# Sequence changes in an antibody Fv modelled against an ABM domain-containing protein

The target was an ABM domain-containing protein: MISIVTKWWHVEGRRDEAVAALKDLVEQVKKGEPDTYMYCLHTAVVDGSLPPPTRNEVIFVGAWKDRKAFDDHRDGKLFQDWLAQHLHLFVQNGGKLYVSAEFADRFTGFVRGEAIGTV

The starting Fv, numbered sequentially along each chain, was: VH: EVQLVQSGAEVKKPGASVKVSCKASGYTFLDHAIHWVRQAPGQGLEWIGGIWPDDGYTKYRQKFQGRVTMTADTSTSTVYMELSSLRSEDTAVYYCARLVNEGGWFSGTLFLDVWGQGTLVTVSS VL: DVQVTQSPSSLSASVGDRVTITCRSSQSLYHAFKGQLLSWYLHKPGKAPQLLIYEASNRASGVPDRFSGSGSGTDFTLTISSLQPEDFATYYCMQLRHLPYTFGQGTKVEIK

A model of the two together, with the target as the first chain:
Amino acid sequence: MISIVTKWWHVEGRRDEAVAALKDLVEQVKKGEPDTYMYCLHTAVVDGSLPPPTRNEVIFVGAWKDRKAFDDHRDGKLFQDWLAQHLHLFVQNGGKLYVSAEFADRFTGFVRGEAIGTV
Amino acid sequence: EVQLVQSGAEVKKPGASVKVSCKASGYTFLDHAIHWVRQAPGQGLEWIGGIWPDDGYTKYRQKFQGRVTMTADTSTSTVYMELSSLRSEDTAVYYCARLVNEGGWFSGTLFLDVWGQGTLVTVSS
Amino acid sequence: DVQVTQSPSSLSASVGDRVTITCRSSQSLYHAFKGQLLSWYLHKPGKAPQLLIYEASNRASGVPDRFSGSGSGTDFTLTISSLQPEDFATYYCMQLRHLPYTFGQGTKVEIK
Repeated sequence: MISIVTKWWHVEGRRDEAVAALKDLVEQVKKGEPDTYMYCLHTAVVDGSLPPPTRNEVIFVGAWKDRKAFDDHRDGKLFQDWLAQHLHLFVQNGGKLYVSAEFADRFTGFVRGEAIGTV
Repeated sequence: EVQLVQSGAEVKKPGASVKVSCKASGYTFLDHAIHWVRQAPGQGLEWIGGIWPDDGYTKYRQKFQGRVTMTADTSTSTVYMELSSLRSEDTAVYYCARLVNEGGWFSGTLFLDVWGQGTLVTVSS
Repeated sequence: DVQVTQSPSSLSASVGDRVTITCRSSQSLYHAFKGQLLSWYLHKPGKAPQLLIYEASNRASGVPDRFSGSGSGTDFTLTISSLQPEDFATYYCMQLRHLPYTFGQGTKVEIK
């Protein structure tokens, strides 16, 4: 199982548009990608911790069955078409989405299905 | 200093199998996939597939699915491509090449940078 | 499969000439994380292919600055600003956006 945490940055002043587009992405992935097991997006909570988050961060937490499922999501038409349509809502580097990523193999843990499915 | 060194030329009969080796040096073997490309006489370049040596994950072009097997031996930093049920149209020079995934899965870019010297496989009756 | 078509298929040129080769893809080669996934290779008989350009416009290490690449989406161009004797070869574009990866049919650059 492949797990990731990424950060994206929406363009300042475009939060509501970015959030709406991301909600649509989540619904499309939920319906179209049965091997994507978790696909959760968050805005940062500012609580005084250091270093402080920027207000335009979007935090992505995802999990896939295996590497093929992740590659199929990343490279596939569903996600790439959505991103091409909405890229202008997010910070870019040279015409590419600006993103930071942490990859992990889950060696233990659990997910309660009802807690994940409520958003 | 990055090098891919391939095994020598092979002559095979139709229906046989061939196994070509590709030994990597000068970089961390597990950090990069090795892909295979061939060129038949008078033809262009054709991608066959690739292997990621860290977990043995493979991708094959559909026309080779069921006839090609790629494996990696991490102890010798060597990738193997085996093509079975050979036909005369499989006569070609077979190249291995290193896939650079610059920036990992989410950044940078993707390209084949270093190629092996090529292995001529001749299939004749 | 994504079709990649080069133009011209061959050309004759002299040393010092400006040479332009185009590559057209049947689908966009844009990747939101990886950029324009189109590379250019130089290939001489009996030699391994040599990477010239990656991500449409980046010169590979050690490639002379007379080689440049441009383009995006479906249309890409390799330019050799002043052809040298060592540049007579076959040139291939390769797309790495869609599986299976595919090459253009090649452009043979011959001495006039």

All structures and binding outcomes described here were computed predictions, not measurements.

## 1. VL Y30H and VL A32P

VL Y30 hydrogen-bonded to the backbone of target G95, while VL A32 touched target L83 and made backbone hydrogen bonds to Q80 and L97. With Y30H and A32P, predicted affinity fell far below that of the starting design. No reliable pose emerged. Proline cannot donate a backbone hydrogen bond, a possible cause, but neither change was tested alone.

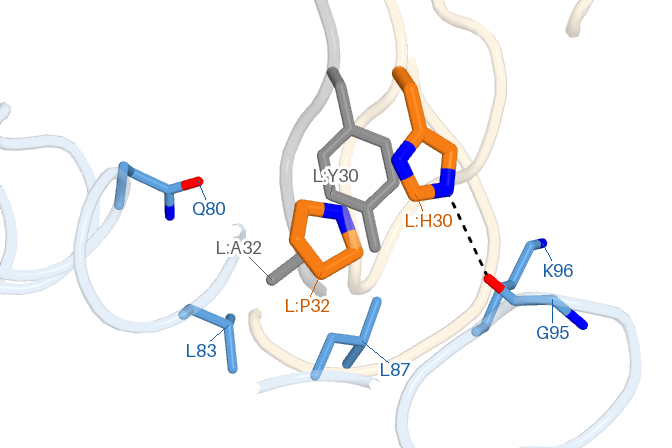
VL Y30H and A32P beside target Q80, L83 and G95, with old side chains gray, new ones orange and target residues blue. In every panel, a dashed line is a polar contact in that particular model; a bond that most other predictions lack is treated as absent in the text.

## 2. VL K34R

VL K34 only grazed target K96. In the modelled complex, the K34R mutant bound more favorably and became the working design. The arginine lay near the similarly charged target R74, which VH F106 now touched, and VH G108 lost its backbone hydrogen bond to target K96. These contacts did not readily explain the gain.

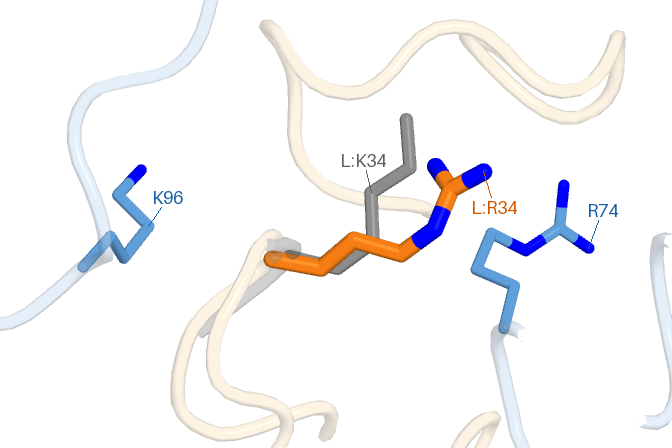
VL K34R with target R74 and K96.

## 3. VH G103P and VL F33Y

VH G103 scarcely reached target R67, whereas VL F33 rested against target R74, F79, L83, L97 and V99. Under G103P and F33Y, predicted binding was far worse. The Fv could not be placed with confidence. Proline may have distorted CDR-H3, or the added hydroxyl may have suited the largely nonpolar patch poorly.

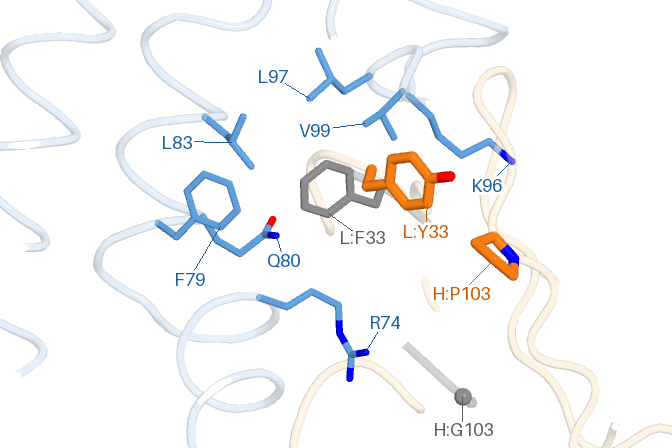
VH G103P and VL F33Y, laid onto the earlier pose, with target R74, F79, L83, L97 and V99.

## 4. VH D54S and VL F33L

VH D54 had no persistent target contact, and VL F33 occupied the patch around target L83. Following D54S and F33L, the complex showed improved predicted binding, and both changes entered the working design. VH S54 also made no lasting contact, VL L33 touched only target L83 and L97, and VH F106 left target R74. The smaller leucine may have fitted more comfortably, although this mutant did not separate the changes.

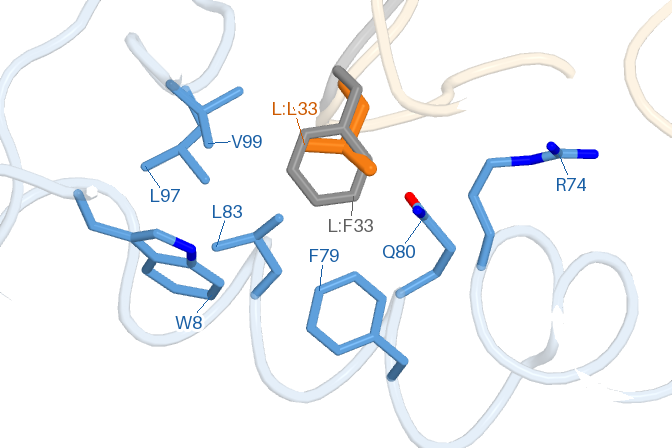
VL F33L with target F79, L83, L97 and V99.

## 5. VH D55P

VH D55, in CDR-H2, formed a salt bridge with target R67. The D55P mutant was predicted to lose much of the working design's affinity. Proline made no steady contact, and the contacts of VH W52, VH F106 and VL Y30 with target R67, T6 and G95, respectively, disappeared. Beyond removing the charge, proline probably disturbed the loop.

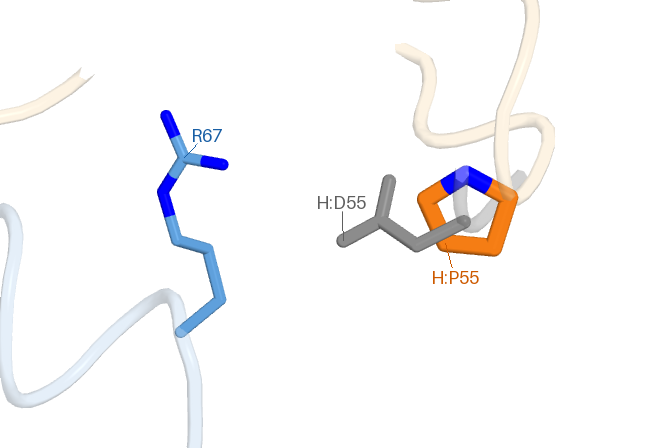
VH D55P with target R67.

## 6. VL L33F

VL L33 lay against target L83 and L97. With the reversion L33F, computed affinity decreased relative to the working design. Phenylalanine kept those contacts and added target F79 and V99, so broader contact brought no benefit. This isolated a preference for leucine, perhaps because the rigid ring crowded the site.

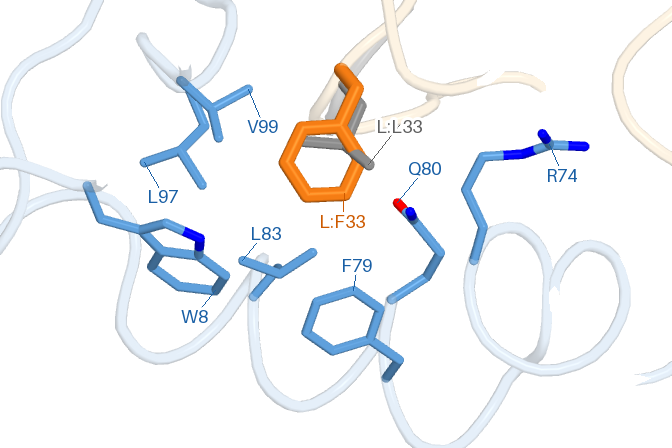
VL L33F with target F79, L83, L97 and V99.

## 7. VH D55S and VL H31F

VH D55 paired with target R67, while VL H31 hydrogen-bonded to target D75 and touched Q80. The mutant carrying D55S and H31F was modelled as binding far less favorably than the working design. Its pose was uncertain. Serine lacks the charge and phenylalanine the hydrogen-bonding groups those pairings require, so either change could have contributed.

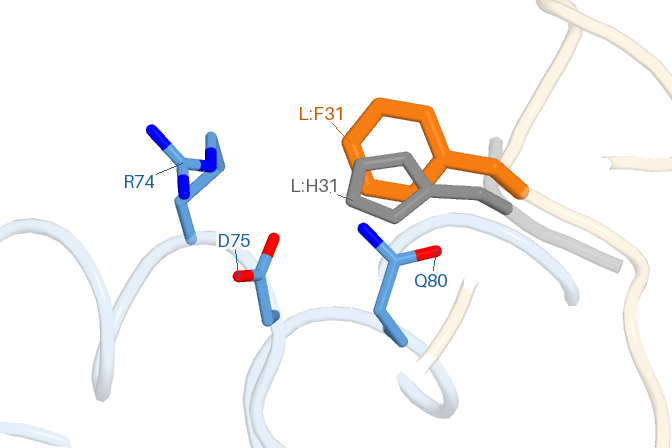
VL H31F, laid onto the earlier pose, with target R74, D75 and Q80.

## 8. VL H31N

VL H31, in CDR-L1, engaged target D75 and Q80. Under H31N, predicted binding was essentially unaffected, and the change was not kept. Asparagine hydrogen-bonded to both residues, and VL L33 gained contact with target R74 and F79. A compact polar amide apparently could stand in for histidine.

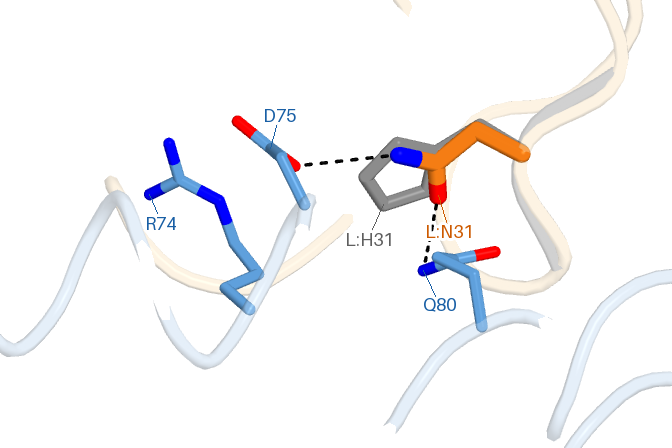
VL H31N with target R74, D75 and Q80.

## 9. VL H31Y and VL L33F

VL H31 bonded to target D75, and nearby VL L33 met target L83 and L97. Following H31Y and L33F, the modelled complex showed severely impaired binding. No dependable pose was found. Because L33F alone had cost less, tyrosine probably added to the loss, perhaps being too long to reproduce the histidine's hydrogen bond.

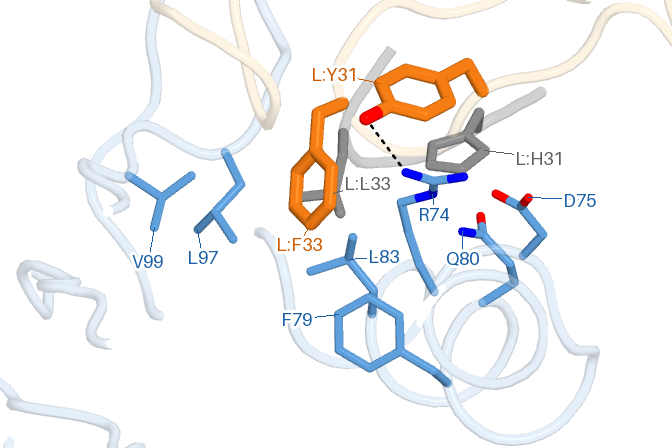
VL H31Y and L33F with target D75, Q80, L83 and L97.

## 10. VL R34Q

VL R34 sat close to the positive charge of target R74. The R34Q mutant was expected to keep roughly the same affinity, and the working design retained arginine. Glutamine brushed target R74 and K96, and VL L33 reached target F79, but VL Y30 and A32 lost their hydrogen bonds to the target backbone at G95 and L97. Reduced repulsion may have offset those losses.

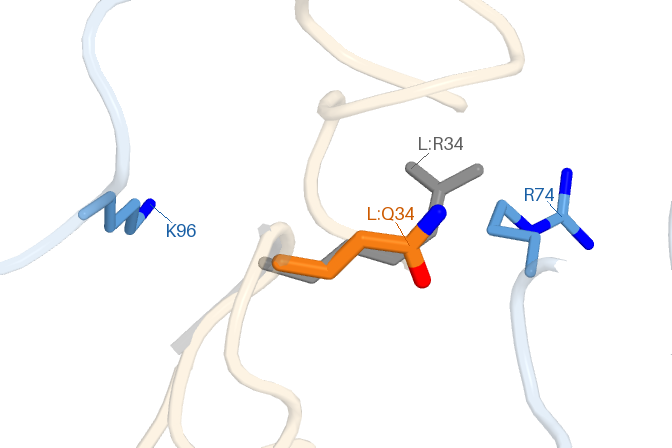
VL R34Q with target R74 and K96.

## 11. VH D55Y

VH D55 supplied a countercharge to target R67. With D55Y, predicted affinity decreased relative to the working design. Tyrosine found no stable partner, VH W52 left target R67, and VL Y30 lost its bond to target G95. A new hydrogen bond from VH Y57 to target D71 apparently could not compensate for the missing salt bridge.

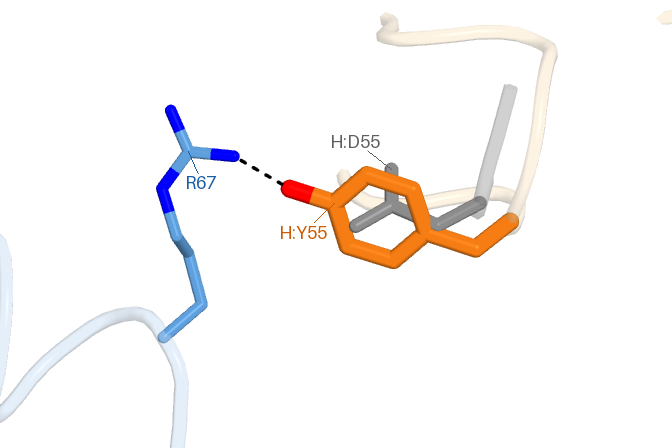
VH D55Y with target R67.

## 12. VH W105Y

VH W105, in CDR-H3, leaned on target R67 and F103, and its backbone hydrogen-bonded to target R74. In the modelled complex, the W105Y mutant bound about as favorably as the working design and was not adopted. Tyrosine preserved these contacts, touched target F70 and hydrogen-bonded to R67 and D71. Either aromatic residue seemed adequate.

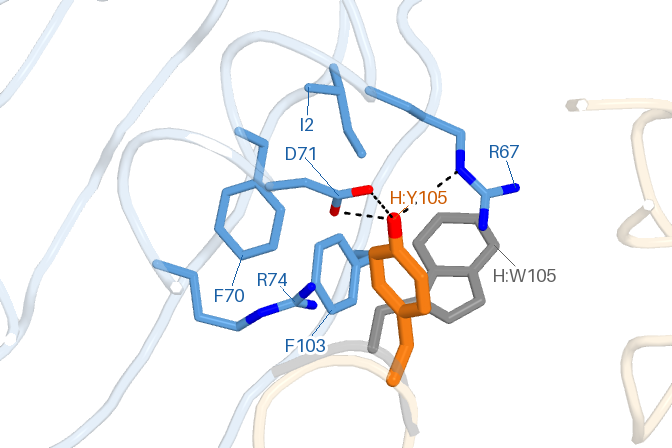
VH W105Y with target R67, F70, D71, R74 and F103.

## 13. VH W52D and VH F106Y

VH W52 rested on target R67, while VH F106 covered target I4, T6, F70, V99, A101 and F103. Under W52D and F106Y, predicted binding was better, and both changes joined the working design. VH D52 stayed against target R67 and added a salt bridge to it, VH Y106 kept the phenylalanine's contacts, and VH Y57 hydrogen-bonded to target D71. The new charge pair was a plausible reason, but neither change was tested separately.

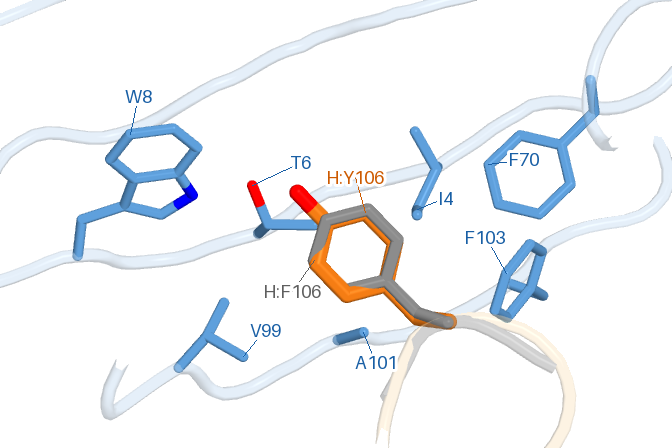
VH F106Y with target I4, T6, F70, V99, A101 and F103.

## 14. VH D55F

VH D55 now shared target R67 with VH D52. Following D55F, the complex showed impaired predicted binding. Phenylalanine made no sustained contact, and packing was lost between VH D52 and target R67 and between VL R34 and target R74. The carboxylate at VH 55 seemed to matter even with another nearby.

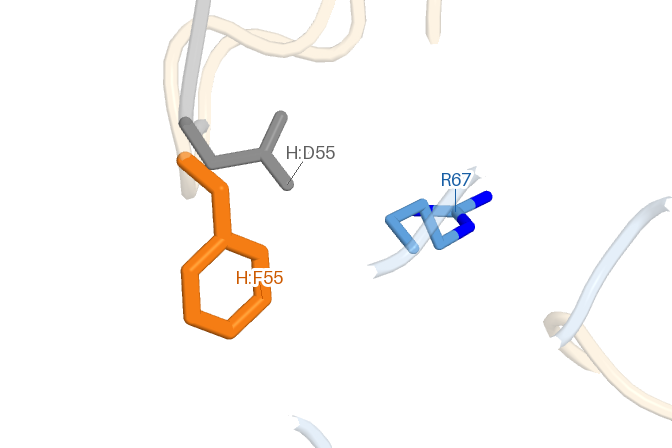
VH D55F with target R67.

## 15. VL H31N

In the updated working design, VL H31 still bonded to target D75 and touched Q80. The H31N mutant was predicted to keep about the same affinity, and histidine was retained. Asparagine again hydrogen-bonded to both, while target R74 gained contact with VL L33 and no longer lay near VH K59. The preserved polar pairing probably accounted for the tolerance.

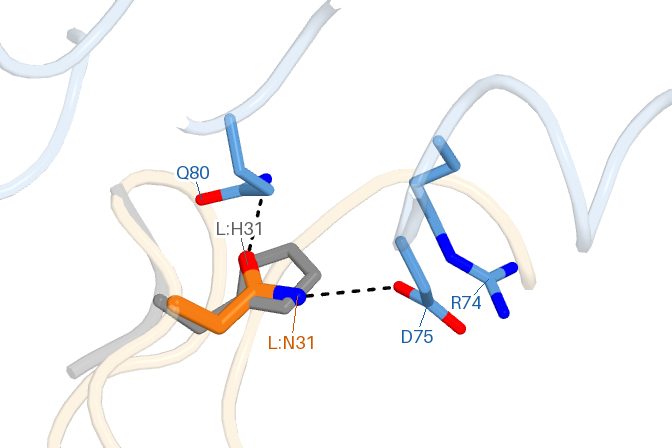
VL H31N with target R74, D75 and Q80.

## The final design and the target's preferences

The best design was mutant 13, which carried VH W52D, D54S and F106Y with VL F33L and K34R. It was predicted to bind far better than the starting design, through a confidently modelled interface.

Its sequence was: VH: EVQLVQSGAEVKKPGASVKVSCKASGYTFLDHAIHWVRQAPGQGLEWIGGIDPSDGYTKYRQKFQGRVTMTADTSTSTVYMELSSLRSEDTAVYYCARLVNEGGWYSGTLFLDVWGQGTLVTVSS VL: DVQVTQSPSSLSASVGDRVTITCRSSQSLYHALRGQLLSWYLHKPGKAPQLLIYEASNRASGVPDRFSGSGSGTDFTLTISSLQPEDFATYYCMQLRHLPYTFGQGTKVEIK

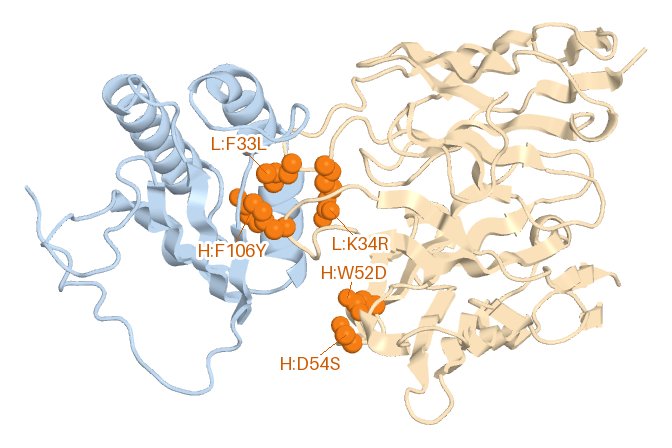
The whole final complex, with the target pale blue, the binder pale orange and side chains that differ from the start as orange spheres.

In VH, the predictions favored acidic side chains facing target R67: aspartate at 55, where every replacement fared worse, and possibly at 52. The favored designs also placed aromatic residues in CDR-H3. Tryptophan or tyrosine served at VH 105, and phenylalanine or tyrosine at VH 106 covered the largely hydrophobic surface formed by the target's strands and F70.

In VL, the predictions favored histidine or asparagine at 31 to bond with target D75, and leucine over phenylalanine at 33 against target L83 and L97. At VL 34, arginine outranked lysine, and glutamine later did about as well as arginine. The best design also retained the hydrogen bonds of VL Y30, A32 and R97 and the salt bridge from VL E55 to target K96.

The predictions disfavored removing the charge at VH 55, introducing proline into the contacting loops, and placing phenylalanine or tyrosine at VL 31 or 33, although several of these changes were examined only in pairs.